Researcher: The target is an integrase from Pseudomonadota, possibly just one domain of it: MKLFPTRNPSARAAAHRAMAKSALFSDSSAAVRLKRYNHHIEKARALEAEQVHIRRSRLMKAYDTLRAENAEVSQ
The starting binder is a nanobody of 120 residues: QVQLQESGGGLVQAGGSLRLSCAASGSFLGIVSTDWDRQAPGKQRELVATIFSNGRTNYADSVKGRFTISRDNAKNTVYLQMNSLKPEDTAVYYCNAIIDISPDYIGKYWGQGTQVTVSS

Predicted complex (target, then binder):
Amino acid sequence: MKLFPTRNPSARAAAHRAMAKSALFSDSSAAVRLKRYNHHIEKARALEAEQVHIRRSRLMKAYDTLRAENAEVSQ
Amino acid sequence: QVQLQESGGGLVQAGGSLRLSCAASGSFLGIVSTDWDRQAPGKQRELVATIFSNGRTNYADSVKGRFTISRDNAKNTVYLQMNSLKPEDTAVYYCNAIIDISPDYIGKYWGQGTQVTVSS
């Protein structure tokens, strides 16, 4: 059940990238359009970096669990 | 490097027409938008017209119905057709563009400007 996709770091990063693209087509000056684009890209990159860290931590935990299970099965 | 070069400025009588060009050259993925700005002596720079990569356009109220912005994608060139020119249109006209350079970088680039002088 995914009730709140905007709380998911990956979904939030994708939302920021969409807002960045939308900002480039707004009715403001080129300077303001680019500034808003960069703001959203910055937010997206931070969330993507957080996601990579979480995924790596989860992979290491899963690997440790698998190694422990293999040791028990060999009996 | 990306470069923008304006051309087509000059001296014209009131009621006349000019067509400005802004040619983009260099290595880039695409042009997201191009703006024409102008600056008269002693005045602040003013946005004149914008064209976006999706074809949408915007104009300042002072030029609506007289100026048309357009793009030739094959030449990476944006045009400003200026009709029914008035002395108050006298200014240096600058193009600037938001350009997609690489997956990691999008930037804003400016031309050197071209003088438009409208005599009465």
How does it sit?

Modeller: Every structure and binding effect here is a computer model's estimate, with nothing measured. Numbering runs sequentially along each chain and follows no antibody scheme.

The nanobody covers a mostly helical surface and a short loop of the target. In CDR1, V32 lies against target L24 and F25, while S33 hydrogen-bonds to target R33 and D35 forms a salt bridge with it. In CDR2, F52 rests on target F25 and R33, and N54 on F25. Binder R56 hydrogen-bonds to the F25 backbone and pairs with target D27, which also hydrogen-bonds with binder N58. In CDR3, I98 sits against target L24, A30 and R33, I106 against Y37, and K108 against A30 and A31. The backbone of binder D104 hydrogen-bonds to target R45.

Researcher: What impact does F52L have on binding strength?

Modeller: Predicted strength falls sharply. The CDR2 phenylalanine offers a broad, flat face to target F25 and R33, and with leucine the mutant has no reliable pose. I infer that this version of the interface leans on the ring's stacking surface. The starting design remains the incumbent.

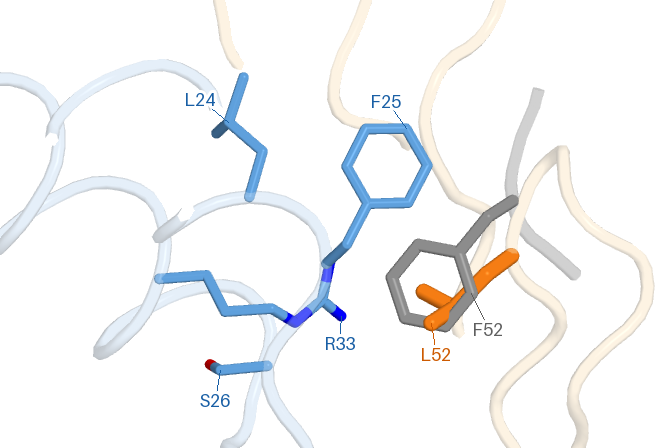
F52L near target L24, F25, S26 and R33, with the old side chain gray, the new one orange and target residues blue. The close-ups each come from a single predicted structure, whose polar contacts are dashed; the description keeps to bonds found in a majority of the models.

Researcher: Say whether F52Y raises binding.

Modeller: It doesn't; predicted binding is about flat. Tyrosine keeps the ring against target F25 and R33 and adds a hydrogen bond to the S26 backbone. That bond may only repay the cost of taking the hydroxyl out of water. F52 stays.

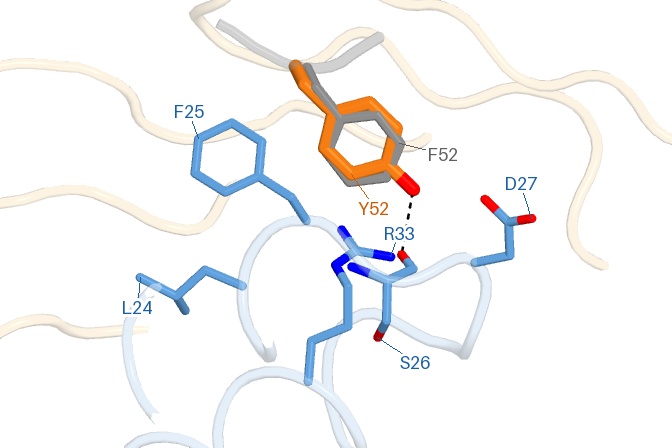
F52Y beside target F25, S26 and R33.

Researcher: Is S33Y likely to strengthen binding?

Modeller: No, it is predicted to weaken it greatly. The small CDR1 serine hydrogen-bonds to target R33, and the tyrosine mutant finds no convincing placement. Its hydroxyl sits at the far end of a bulky ring, so it probably cannot stand in for serine's.

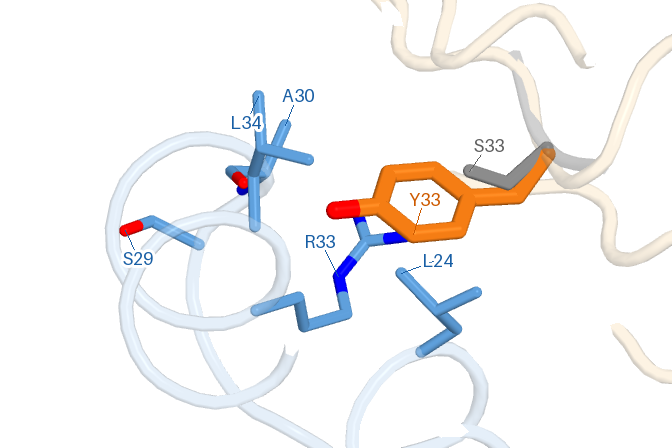
S33Y laid onto the earlier design's pose, near target L24, A30 and R33.

Researcher: Claim: the G107P mutant binds better than the incumbent. Agree or disagree?

Modeller: Disagree; it is predicted to bind worse. G107 in CDR3 only grazes target L34, so contacts say little about why the pose becomes uncertain. Proline may deny the loop a backbone shape that glycine allows.

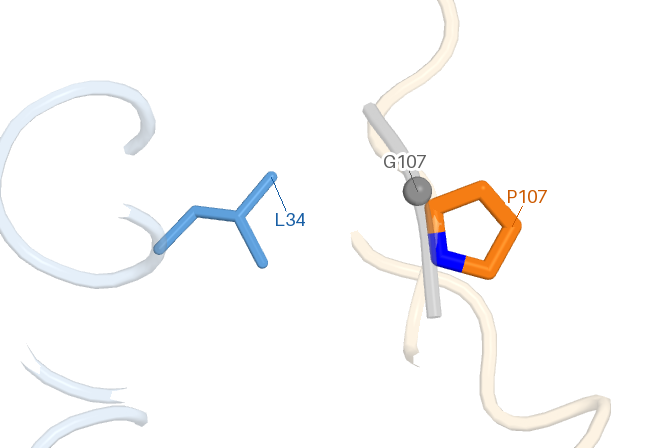
G107P beside target L34.

Researcher: Help me understand how R56V affects recognition of the target.

Modeller: Modelled recognition suffers. From CDR2, arginine reaches the backbone of target F25 and the acidic D27. Valine is short and uncharged and makes no lasting contact, so the lost polar pairing is the likely cause.

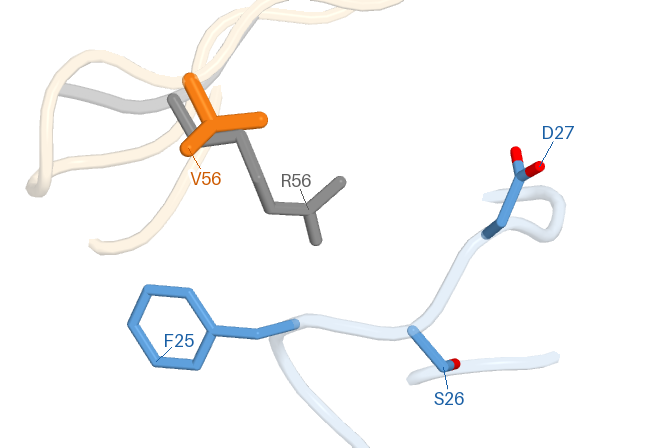
R56V near target F25, S26 and D27.

Researcher: Does I98V leave binding intact?

Modeller: No, it badly impairs predicted binding. I98 in CDR3 nestles against target L24, A30 and R33. Valine is only one carbon smaller, yet the mutant cannot be placed with confidence. That suggests the position needs enough hydrophobic reach to fill the space.

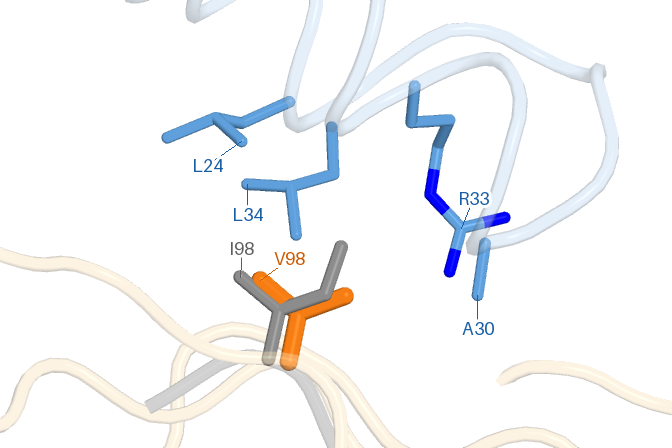
I98V among target L24, A30, R33 and L34.

Researcher: What does S33P do to binding strength?

Modeller: Predicted strength drops steeply, and no dependable pose emerges. Proline has no hydroxyl to offer target R33 and also constrains the CDR1 backbone. Either could contribute.

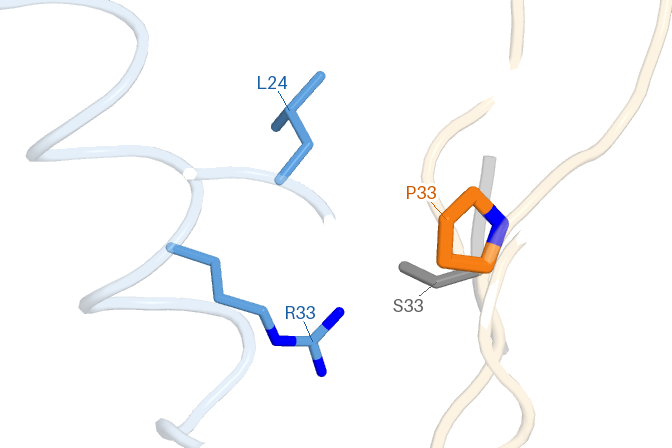
S33P laid onto the earlier design's pose, near target L24 and R33.

Researcher: Tell me whether D35Q raises binding.

Modeller: It doesn't; it lowers predicted binding a great deal. The CDR1 aspartate is the charged partner of target R33. Glutamine is neutral and longer, and the binder's placement becomes uncertain. This swap alone cannot separate charge from fit.

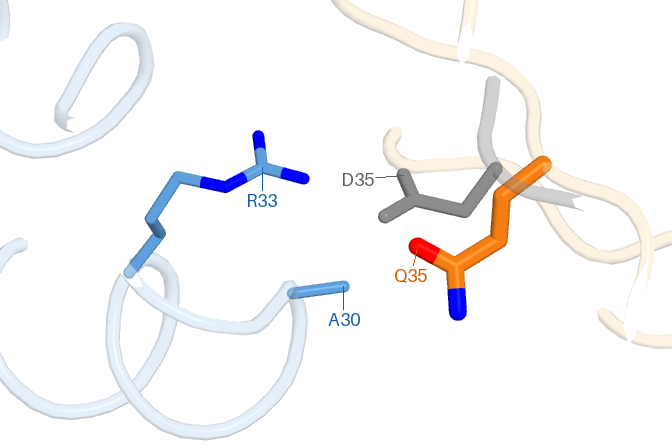
D35Q near target A30 and R33.

Researcher: Is D35N likely to strengthen it?

Modeller: No, it is expected to weaken binding, though less severely than glutamine. Asparagine is nearly the same shape as aspartate but cannot form the salt bridge to target R33, and the pose is again unreliable. I infer that the charge matters here, with extra length an added burden.

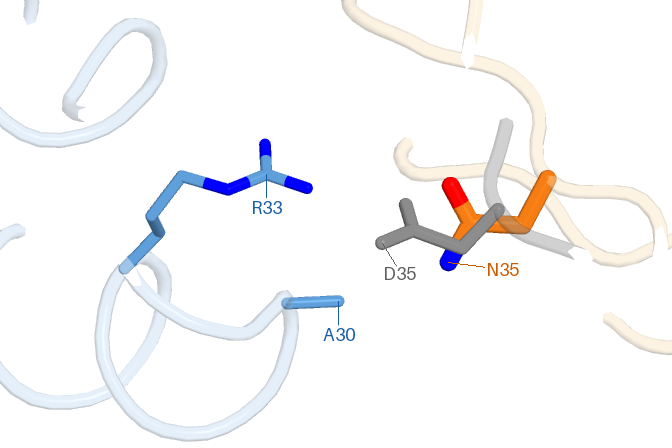
D35N near target A30 and R33.

Researcher: Suppose I claim that S33K beats the incumbent. Do you agree?

Modeller: I disagree; predicted binding is far worse, with no trustworthy pose. Where serine hydrogen-bonds to target R33, lysine would put a long, positive side chain next to a positive one. Tyrosine and proline do as badly without any charge, so losing the small hydroxyl side chain may be the shared problem.

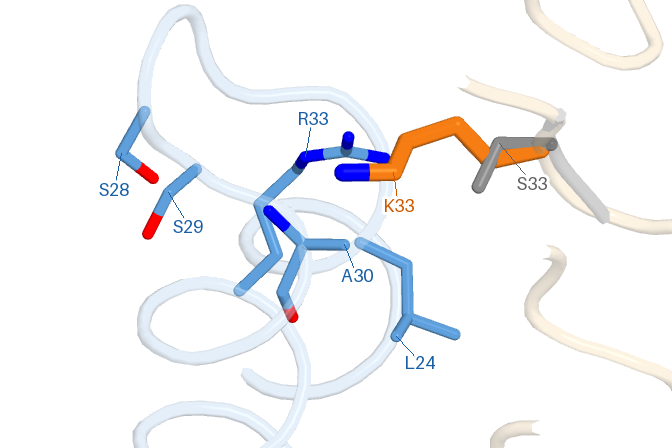
S33K laid onto the earlier design's pose, near target S29, A30 and R33.

Researcher: How does D35F affect recognition?

Modeller: Recognition suffers heavily in the prediction. The salt bridge to target R33 gives way to a large nonpolar ring, and the mutant has no settled placement. Rings can stack on arginine, but this spot appears to suit a compact acid.

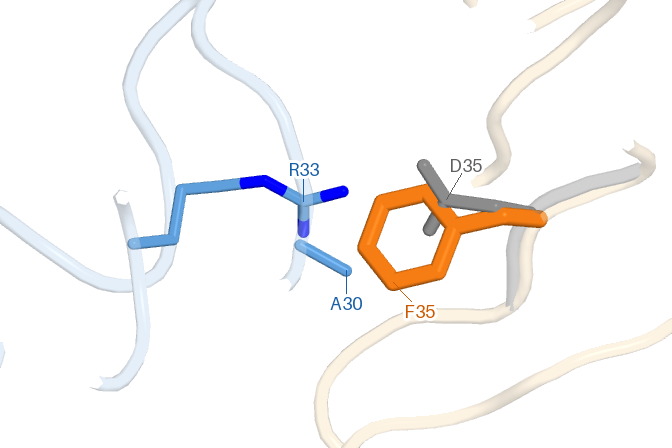
D35F laid onto the earlier design's pose, near target A30 and R33.

Researcher: Does binding survive R56I intact?

Modeller: No, modelled binding is impaired. Isoleucine loses arginine's links to target D27 and the F25 backbone and finds nothing stable in their place. As with valine, a greasy side chain seems a poor match for this polar target loop.

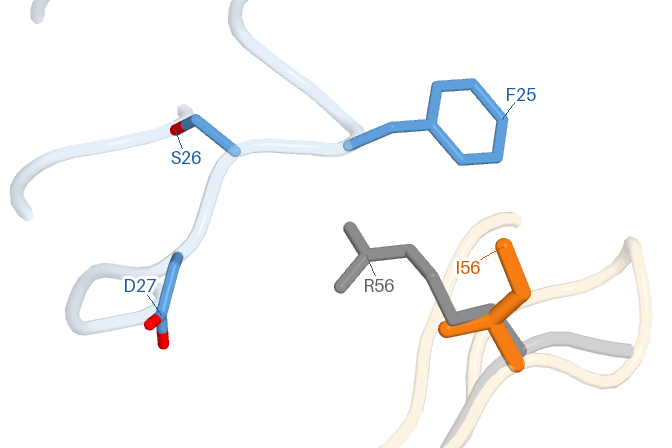
R56I near target F25, S26 and D27.

Researcher: Identify the impact of K108Q on binding strength.

Modeller: Predicted strength increases. The CDR3 lysine lies against target A30 and A31, while glutamine keeps only A30, so packing doesn't explain the gain. Removing a positive charge may help against an arginine-rich target, but that is an inference. This mutant becomes the incumbent.

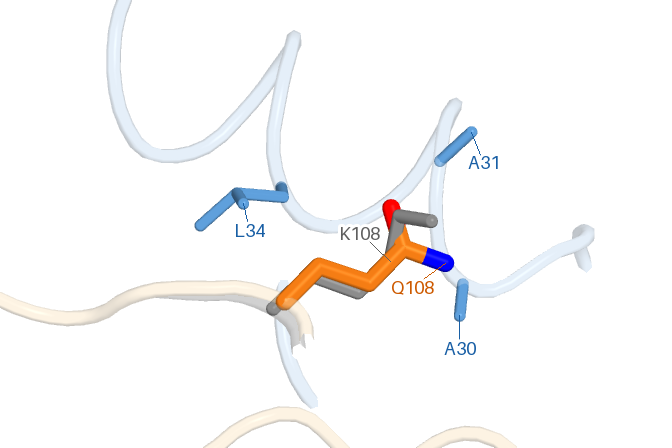
K108Q near target A30, A31 and L34.

Researcher: With Q108 in place, does S33P raise binding?

Modeller: It doesn't; predicted binding is again far lower. Serine's hydrogen bond to target R33 is gone and the pose is in doubt. The CDR3 improvement does not make up for it, so S33 stays.

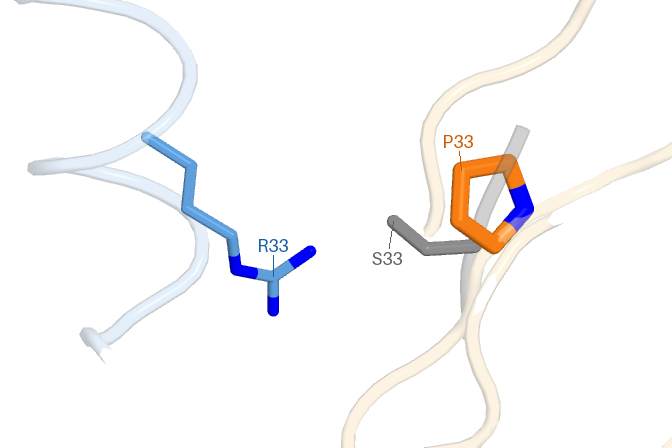
S33P laid onto the earlier design's pose, beside target R33.

Researcher: Is I98L likely to strengthen binding?

Modeller: Yes, the prediction is for stronger binding. Isoleucine touches target L24, A30 and R33, whereas leucine rests on A30 and L34. The rest of CDR3 adjusts too: D104 gains a salt bridge to target R17 and contact with I41, I106 picks up L24, and Q108 eases off A30.

Leucine keeps the bulk that valine lacks but branches farther from the backbone, which may let the whole loop seat better. The incumbent now carries I98L+K108Q.

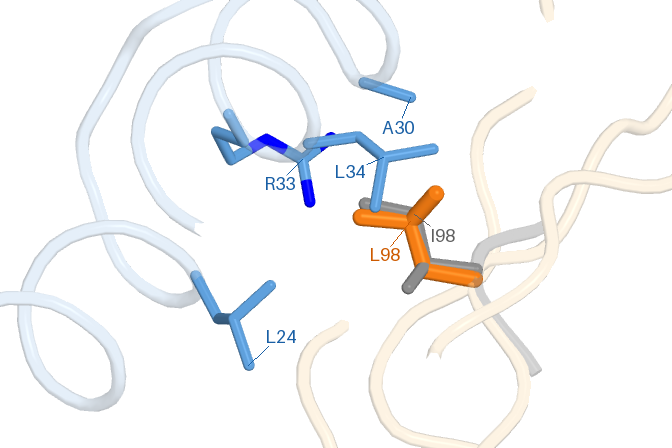
I98L among target L24, A30, R33 and L34.

Researcher: Claim: adding V32L gives a better binder than the incumbent. Agree or disagree?

Modeller: Disagree; they are predicted to be about equal. The CDR1 valine lies against target L24 and F25, while leucine only brushes L24. The looser contact has no clear cost, so this position may contribute only modestly. V32 stays.

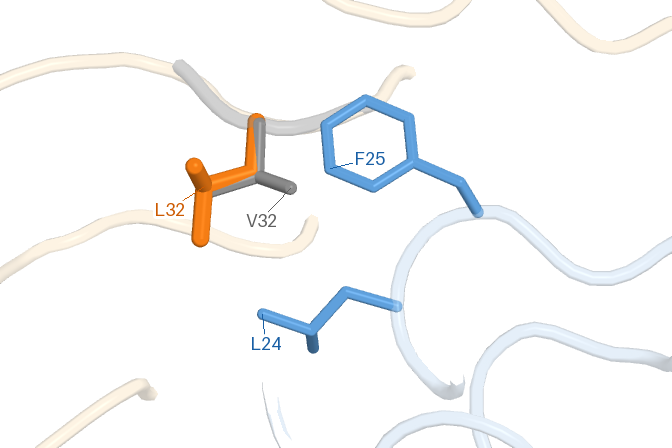
V32L near target L24 and F25.

Researcher: I wonder what T50Y does to recognition.

Modeller: Modelled recognition looks essentially the same. T50 in CDR2 hardly reaches target R33, and the longer tyrosine hydrogen-bonds to D27. That aspartate already has binder R56 and N58 as partners, so another may add little. T50 is kept.

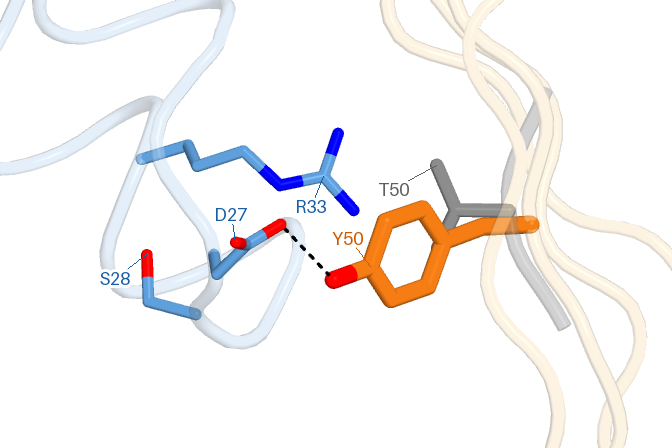
T50Y near target D27, S28 and R33.

Researcher: Does Q108N leave binding intact?

Modeller: Yes, predicted binding is essentially untouched. In the incumbent, Q108 only skims target A30, A31 and L34, while the shorter asparagine settles against L34. Either neutral amide serves, which fits the idea that shedding lysine's charge is what helps. Q108 stays.

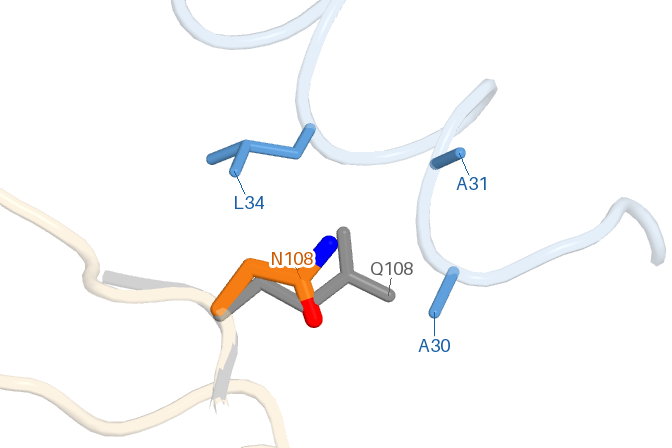
Q108N near target A30, A31 and L34.

Researcher: What impact does F52L have on the present incumbent?

Modeller: Predicted strength is about unchanged. Leucine keeps contact with target F25 but gives up R33. Elsewhere, binder R56 gains a hydrogen bond to the target S26 backbone, while V32 leaves F25, D35 loses its salt bridge to R33, and N58 loses its bond to D27.

Those losses don't explain a level result. The same swap is very damaging in the starting design, so perhaps the revised CDR3 holds well enough to tolerate slack elsewhere. F52 is retained.

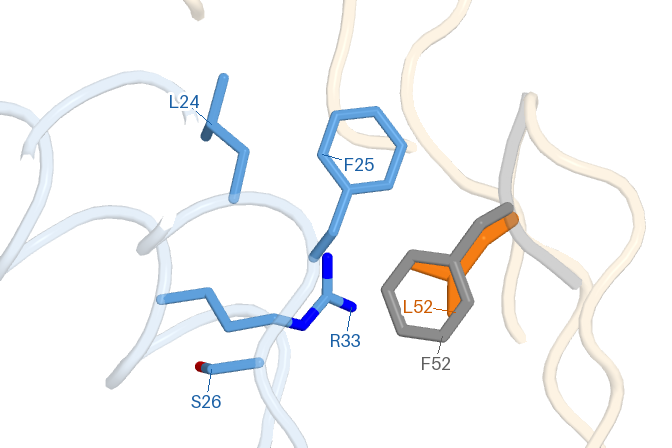
F52L near target L24, F25, S26 and R33.

Researcher: Which design comes out best overall?

Modeller: The one with I98L+K108Q, predicted to bind far better than the start, although confidence in its interface is only moderate. Its sequence is: QVQLQESGGGLVQAGGSLRLSCAASGSFLGIVSTDWDRQAPGKQRELVATIFSNGRTNYADSVKGRFTISRDNAKNTVYLQMNSLKPEDTAVYYCNALIDISPDYIGQYWGQGTQVTVSS

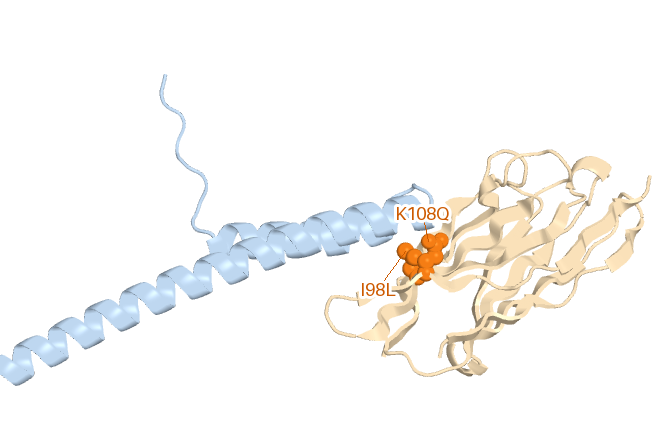
The whole final complex, with the target pale blue, the binder pale orange and the side chains that differ from the start as orange spheres.

Researcher: What does this target want from a binder?

Modeller: The predictions favor small polar partners for target R33, namely serine at binder position 33 and aspartate at 35. At 56 they favor arginine, long and positive, reaching target D27 and the F25 backbone. At 52 an aromatic ring against target F25 and R33 is the safer choice, with leucine tolerated only alongside the revised CDR3.

In CDR3 they favor leucine at 98, against target A30 and L34, and a neutral amide at 108. In that arrangement binder D104 pairs with target R17 and R45, and I106 covers L24, L34 and Y37, though no swap tests either residue.

They argue against bulk or proline at 33, neutral replacements at 35, branched hydrophobics at 56, shrinking 98 to valine, and proline at 107. Extra hydrogen bonds from tyrosine at 50 or 52 bring no predicted gain, so a new contact alone is not enough reason to keep a swap.